The target was peptidase S1 from Paracoccaceae, possibly a single domain of the protein.

Target sequence: MKTLVAAAALTLCAGAAHACPDFSYSGYGISASGSQLYSASTYQVIAGGSSDLAACGFSGYGFVAVAPDFELYYSQDGAYDLTFRLNTACDSILLINDPNGNWWWDDDSNGNLDASINVGRGVDGTYDIWVGTVGAGTCDASITFETF

Starting minibinder sequence: QPRVISRRKARRMLAKYQRMTPAQRAFNQAIAERRGRRAFGYEEGANPDLTDDELVDEILRRYA

Structure prediction before any mutation:
């Protein structure tokens, strides 16, 4: 097997070899304040996608879509901690780009191989959110946005 | 496939870029970049000579 044959998806590797999460694509938009999310909000989503995070330079692993699944337009209207948690039937991961451009990743802080992220007293702005899987493939999931 | 970015979406992207440190911009740009396309990045977002409207116009052009 030649190195050139290892690029049997040569055109794909050259053109889309690094299909990576990209917040320039739109996700499902949600506007909410800290006080509104005190009464948690839950959304259904298909976890997974074509982007292999390890191939994109992330220290975390998993597969996500290129486009964010959700975009939360958050208004910090009080002294709340902002949390995101998954409930899935599969081994899942959660990836978030916060309003300062910081990346957050988790695979199992919500127990039972489900992810949970607490961004602390979350800043105002757009959180771009990807719900992914540890292995290739997809699964039905829910994500809950809640402040405390 | 071409993506259509609304002006509202572009303003949200700009707000995020403007809050990044130079290192965060470089990291986010490297993740977002595709071969043959230069993503909106550090130089544009930090340029003090451009207005927010001009920066939004650049985002719309870059991702047209």
């Amino acid at each position: 097997m030649k190195t050139l044959v290892a690029a049997a998806a040569l055109t794909l590797c050259a053109g889309a070899a690094h299909a990576c999460p990209d917040f320039s694509y739109s996700g499902y938009g949600i506007s909410a304040s800290g006080s509104q999310l005190y009464s948690a909000s839950t959304y259904q989503v298909i976890a997974g996608g074509s982007s292999d995070l390890a191939a994109c330079g992330f220290s975390g692993y998993g597969f996500v879509a290129v486009a964010p699944d959700f975009e939360l337009y958050y208004s910090q209207d009080g002294a709340y901690d902002l949390t995101f948690r998954l409930n899935t039937a599969c081994d899942s991961i959660l990836l978030i780009n916060d309003p300062n451009g910081n990346w957050w990743w988790d695979d199992d802080s919500n127990g039972n191989l489900d992810a949970s992220i607490n961004v602390g007293r979350g800043v105002d702005g757009t959180y771009d959110i990807w719900v992914g899987t540890v292995g290739a493939g997809t699964c039905d999931a829910s994500i809950t946005f809640e402040t405390f | 496939q071409p993506r259509v970015i609304s002006r509202r979406k572009a303003r949200r992207m700009l707000a995020k870029y403007q809050r990044m440190t130079p290192a965060q911009r470089a990291f986010n740009q490297a993740i977002a970049e595709r071969r043959g396309r230069r993503a909106f990045g550090y130089e544009e977002g930090a340029n003090p000579d451009l207005t927010d409207d001009e920066l939004v116009d650049e985002i719309l052009r870059r991702y047209a």

All structures and effects on binding described here were computed predictions, not measurements.

## Variant 1: F27Q

F27Q likely favored complex formation. Phe27, in the binder's second helix, had packed against target Trp103, and glutamine kept that contact. An aromatic ring was apparently unnecessary here, although the contacts did not explain the gain. This variant became the parent sequence.

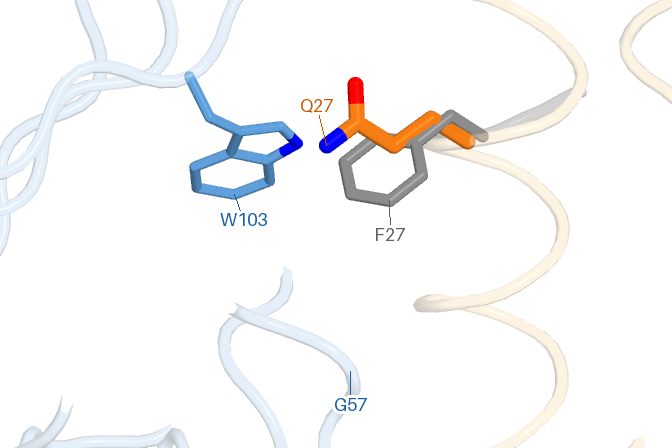
F27Q near target Gly57 and Trp103, with the old side chain gray, the new one orange and target residues blue. Only one of the repeated predictions is pictured each time, with dashes for its possible hydrogen bonds; a bond that most other predictions lack is treated as absent in the text.

## Variant 2: R12P

Following R12P, predicted affinity fell sharply relative to the parent sequence. Arg12, in the first helix, had packed against and hydrogen-bonded to target Tyr73, whereas the variant could not be placed reliably on the target. Proline lacks both arginine's reach and a backbone NH, so it may also have distorted the helix.

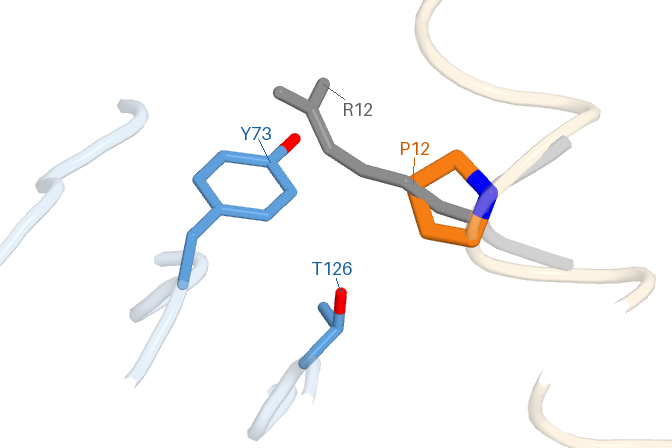
R12P with target Tyr73 and Thr126.

## Variant 3: G36L

It would seem that G36L left predicted affinity much lower. Gly36, just beyond the second helix, had made no lasting target contact. Leucine reached target Ser24, but binder Arg34 lost target Cys56, and binder Arg35 lost its backbone hydrogen bond to target Pro21 and its packing on Asp22. The loop may have depended on glycine's small size or conformational freedom.

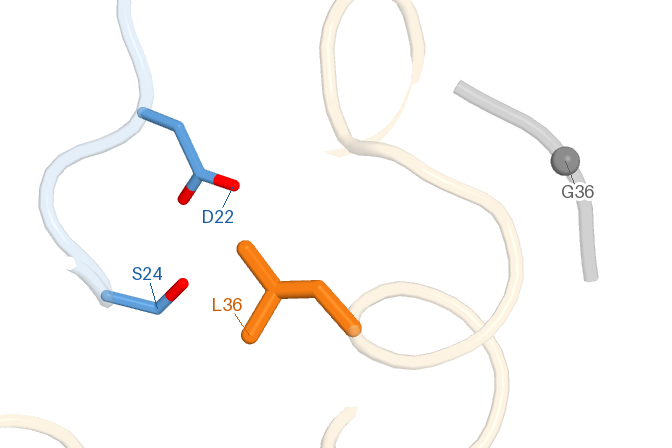
G36L with target Asp22 and Ser24, the old binder superimposed on the new pose.

## Variant 4: K9H, K16E, R19L and N28K

Modelled binding by the K9H, K16E, R19L and N28K variant trailed far behind that of the parent sequence, and no dependable binding mode emerged. In the first helix, Lys9 and Lys16 had formed salt bridges with target Glu71 and Asp128, respectively, and Arg19 had hydrogen-bonded to the backbone of target Asp124. Asn28, in the second helix, had hydrogen-bonded to target Asn97, Gly101 and Trp103. Removing positive charge and placing glutamate near Asp128 plausibly mismatched this acidic surface, but the individual effects could not be separated.

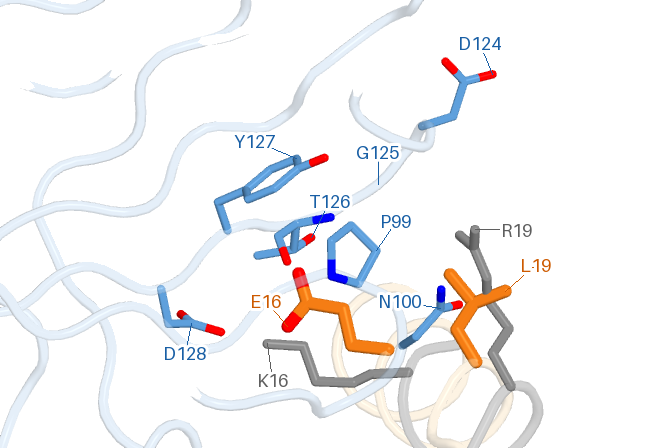
K16E and R19L, superimposed on the earlier design's pose, with target Pro99, Asn100 and Asp124 through Asp128.

## Variant 5: K9R

K9R likely disfavored complex formation strongly. Besides pairing with target Glu71, binder Lys9 had packed on target Ser24 and hydrogen-bonded to the backbone of Phe23 and Tyr25. Arginine kept the charge, yet the variant's position was uncertain. Its broad, flat guanidinium group probably fitted poorly where lysine's compact ammonium group had sat.

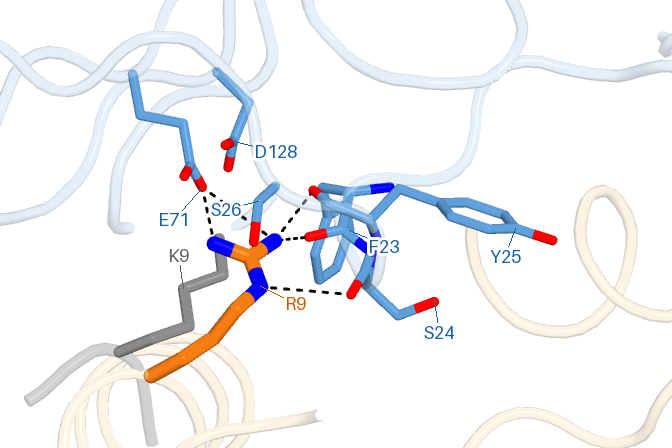
K9R with target Phe23 through Ser26, Glu71 and Asp128.

## Variant 6: R3K and R37L

With R3K and R37L, computed affinity dropped far below that of the parent sequence, and no reliable complex was obtained. Arg3, near the binder's N-terminus, had formed a salt bridge with target Asp22 while packing against and hydrogen-bonding to Ser24 and Tyr25. Lysine may have been unable to span this network. Binder loop residue Arg37 had no persistent contact in the parent sequence, but its replacement could also have contributed.

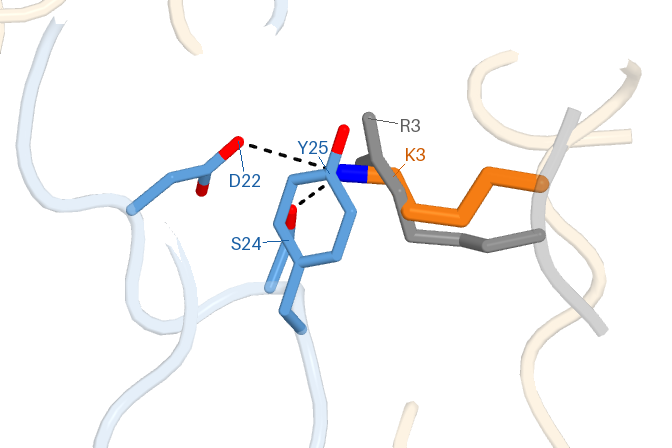
R3K with target Asp22, Ser24 and Tyr25.

## Variant 7: K16I

K16I appeared to leave predicted affinity greatly reduced, with the binder's placement unresolved. Binder Lys16 had packed against target Phe23, Pro99 and Gly101, paired with Asp128, and hydrogen-bonded to the Asn97 side chain and the backbone of Asn97, Asp98 and Thr126. The site thus seemed to require a long hydrocarbon stem with a charged tip, which short, branched isoleucine cannot supply.

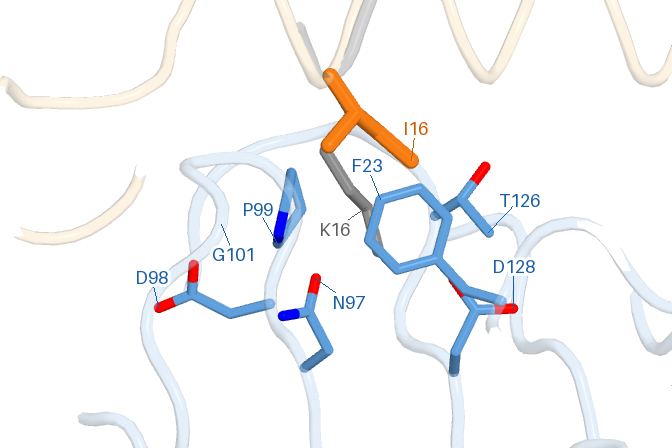
K16I, superimposed on the earlier design's pose, with target Phe23, Asn97, Asp98, Pro99, Gly101, Thr126 and Asp128.

## Variant 8: I5V

Predicted binding by the I5V variant resembled that of the parent sequence. In the binder's N-terminal loop, both isoleucine and valine only grazed target Ser24, so the missing carbon probably mattered little. The replacement was not retained at this step.

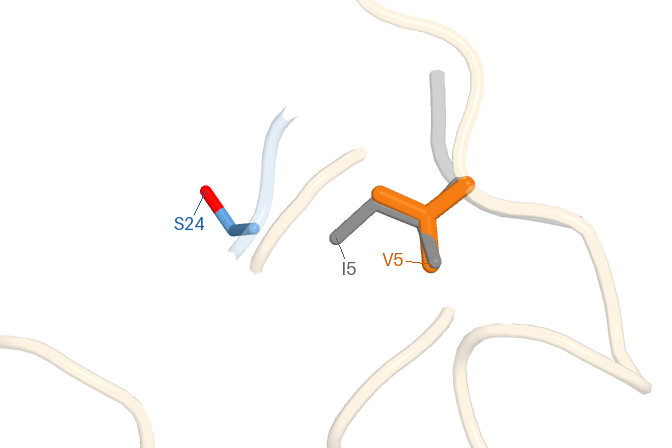
I5V with target Ser24.

## Variant 9: R12V

R12V likely impaired complex formation severely. Valine packed on target Thr126 but gave up arginine's contacts with Tyr73. Binder Lys9 gained a salt bridge with target Asp128, while binder Lys16 lost its packing on target Gly101 and binder Asn28 its hydrogen bond to target Asn97. Like proline, valine is short and ill suited to helices, which may explain the similar outcomes.

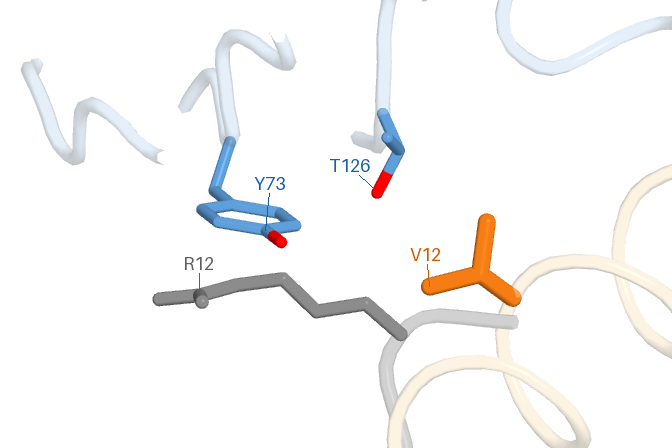
R12V with target Tyr73 and Thr126.

## Variant 10: M13F

Expected affinity following M13F decreased steeply against the parent sequence. Met13, in the first helix, had packed on target Ser24, whereas the variant had no well-defined binding mode. A rigid ring may have crowded a space that flexible methionine could fit.

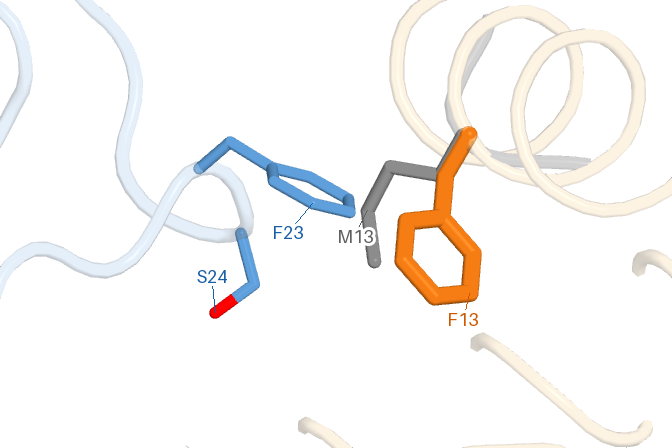
M13F, superimposed on the earlier design's pose, with target Phe23 and Ser24.

## Variant 11: I5T, M20Q, R34A and R37N

Together, I5T, M20Q, R34A and R37N seemed to leave modelled affinity far lower, and the variant could not be positioned with confidence. Met20, between the first two helices, had packed on target Phe23 and Gly101. Arg34, in the second helix, had packed on target Cys56 and hydrogen-bonded to the Ala55 backbone. Binder Ile5 and Arg37 had made little or no contact. Polar glutamine at position 20 and truncation at 34 were plausible causes, but neither was isolated.

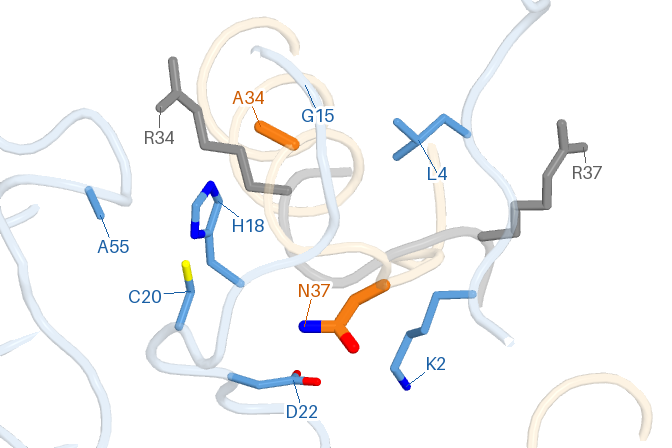
R34A and R37N, superimposed on the earlier design's pose, with target residues including His18, Cys20, Asp22 and Ala55.

## Variant 12: R35A

Computed binding by the R35A variant surpassed that of the parent sequence. Arg35, at the end of the second helix, had formed a salt bridge with target Asp22 and hydrogen-bonded to the Pro21 backbone. Alanine packed on target Cys20 instead. Hydrogen bonds from binder Lys16 to target Asp98 and from binder Asn28 to target Asn97 and Gly101 also disappeared. A small, helix-favoring residue may have seated this end more comfortably, outweighing those losses. This variant became the parent sequence.

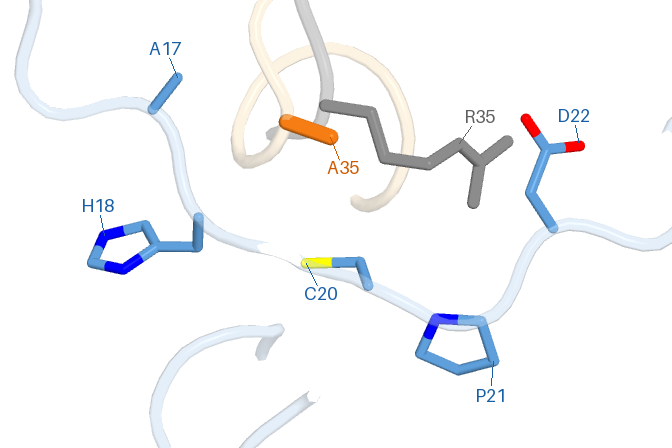
R35A with target Ala17, His18, Cys20, Pro21 and Asp22.

## Variant 13: R12M

R12M likely disfavored complex formation. Methionine preserved packing on target Tyr73, and binder Lys9 gained a salt bridge with target Asp128. The predicted penalty was milder than for proline or valine in the previous parent sequence. This suggested that length and helix compatibility met part of the position's needs, with arginine's charged tip supplying more.

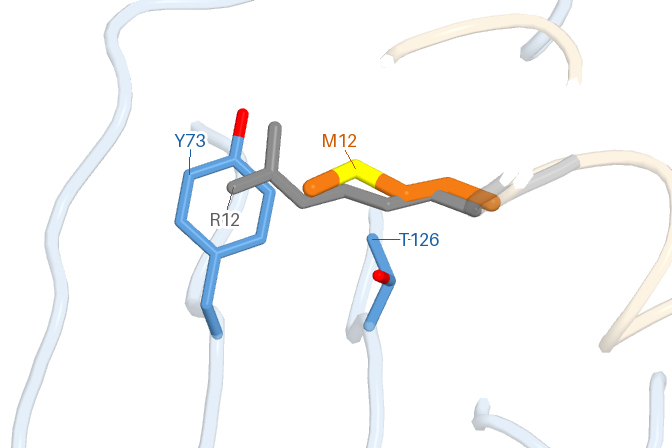
R12M with target Tyr73 and Thr126.

## Variant 14: Y17W and I31V

After Y17W and I31V, predicted affinity remained near that of the parent sequence. In the first helix, tryptophan lost tyrosine's packing on target Phe23, and in the second, valine kept target Phe58 but lost Trp103. Binder Lys16 and Asn28 regained hydrogen bonds to target Asp98 and Asn97, respectively, and binder Gln24 packed on target Asn102, perhaps compensating. Neither replacement was kept.

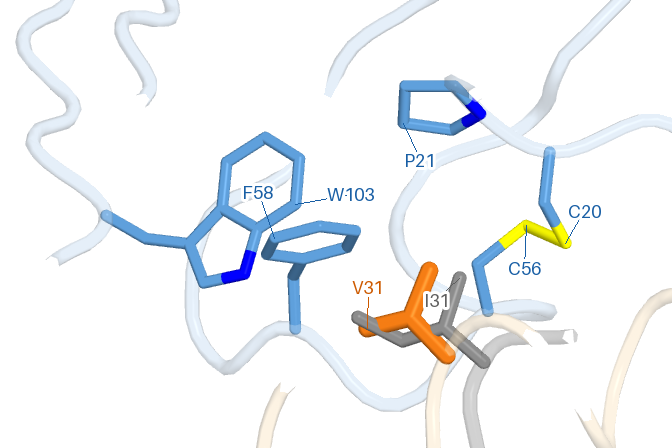
I31V with target Cys20, Pro21, Cys56, Phe58 and Trp103.

## Variant 15: Q24N and A46P

It would seem that Q24N and A46P left predicted affinity higher. In the second helix, Asn24 kept glutamine's hydrogen bond to target Asn102, while binder loop position 46 stayed out of contact. Hydrogen bonds formed from binder Lys16 to the target Asp98 backbone, and from binder Asn28 to target Trp103 and the Gly101 backbone. The shorter amide may have let the helix settle closer, or proline may have stiffened its loop. Both replacements entered the parent sequence.

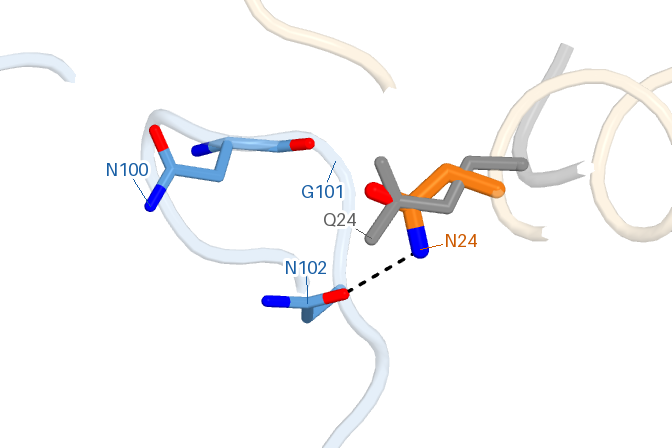
Q24N with target Asn100, Gly101 and Asn102.

## Variant 16: I5V, R8E, Y42A and D57E

Modelled binding by the I5V, R8E, Y42A and D57E variant exceeded that of the parent sequence. Val5 still brushed target Ser24, and Ala42 lost tyrosine's marginal loop contact with target Phe23. Positions 8 and 57, in the first and third helices, had no stable target contact before or after. Binder Asn24 gained a hydrogen bond to the target Asn100 backbone, so the benefit may have been indirect, though its source was unclear. All four replacements were carried forward.

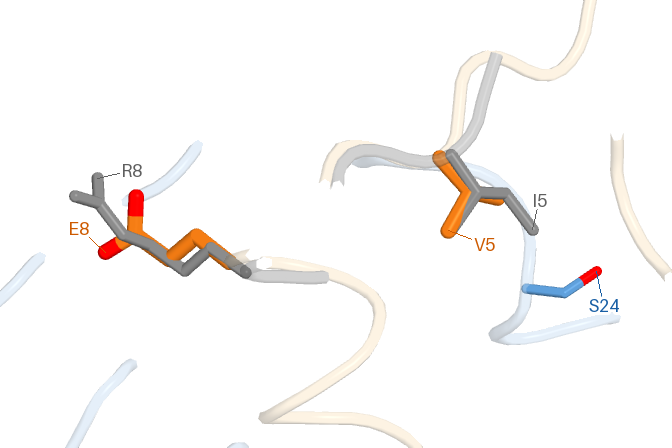
I5V and R8E with target Ser24.

## Variant 17: V4I, V5T, N24Q and A35R

V4I, V5T, N24Q and A35R likely disfavored complex formation by a wide margin. Binder loop positions 4 and 5 made at most glancing contact. Gln24 kept target Asn102 but lost asparagine's contacts with Asn100 and Gly101, and Arg35 traded packing on target Cys20 for a salt bridge with Asp22. Binder Met13 gained packing on target Phe23, but binder Arg3 lost its packing on target Ser24 and binder Arg37 its salt bridge with Asp22. The two arginines may have competed for that aspartate, although no single replacement could be held responsible.

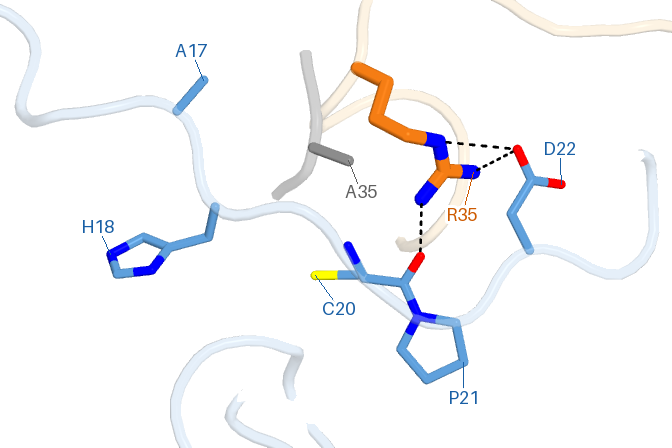
A35R with target Ala17, His18, Cys20, Pro21 and Asp22.

## Variant 18: M20I

Predicted affinity following M20I was far below that of the parent sequence. Isoleucine kept methionine's packing on target Gly101 but no longer reached Phe23. Binder Lys16 and Asn28 also lost hydrogen bonds to the target backbone at Thr126 and Gly101, respectively. With the earlier variant containing M20Q, this was consistent with a need for an unbranched, nonpolar side chain.

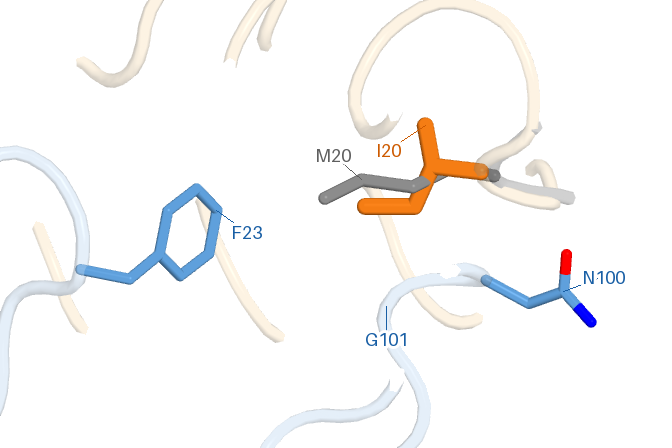
M20I with target Phe23, Asn100 and Gly101.

## Final design and target preferences

Variant 16 was the best design and was predicted to bind far better than the starting sequence, with a confidently modelled interface. It carried I5V, R8E, Q24N, F27Q, R35A, Y42A, A46P and D57E.

Final sequence: QPRVVSREKARRMLAKYQRMTPANRAQNQAIAERAGRRAFGAEEGPNPDLTDDELVEEILRRYA

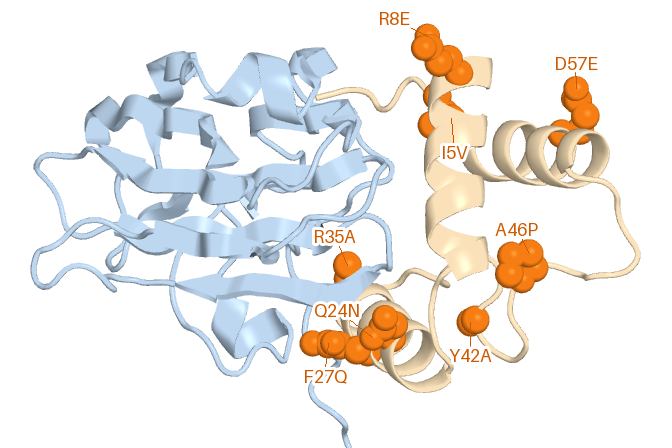
The final complex, with the target pale blue, the binder pale orange and side chains differing from the start as orange spheres.

The predictions favored long, basic binder side chains against the target's acidic groups and exposed backbone. Lys9 paired with target Glu71, and Lys16 with Asp128 and the backbone around Asn97. Arg3 and Arg37 engaged target Asp22, and Arg19 reached Asp124, although these arginines were never replaced alone. Arginine was also preferred at position 12, against target Tyr73.

For packing, the predictions favored flexible methionines at binder positions 13 and 20, against target Ser24 and Phe23. Along the second helix, they favored amides at 24, 27 and 28 facing target Asn100 through Trp103, and alanine at 35 against Cys20. Binder Ile31 covered target Phe58 and Trp103, and binder Arg34 contacted target His18, Ala55 and Cys56.

The predictions argued against arginine at binder position 9, short or branched residues at 12, 16 and 20, a bulky ring at 13, and leucine in place of Gly36. Neither conserving a charge nor adding a salt bridge ensured better predicted binding when the side chain's shape seemed unsuited to its site.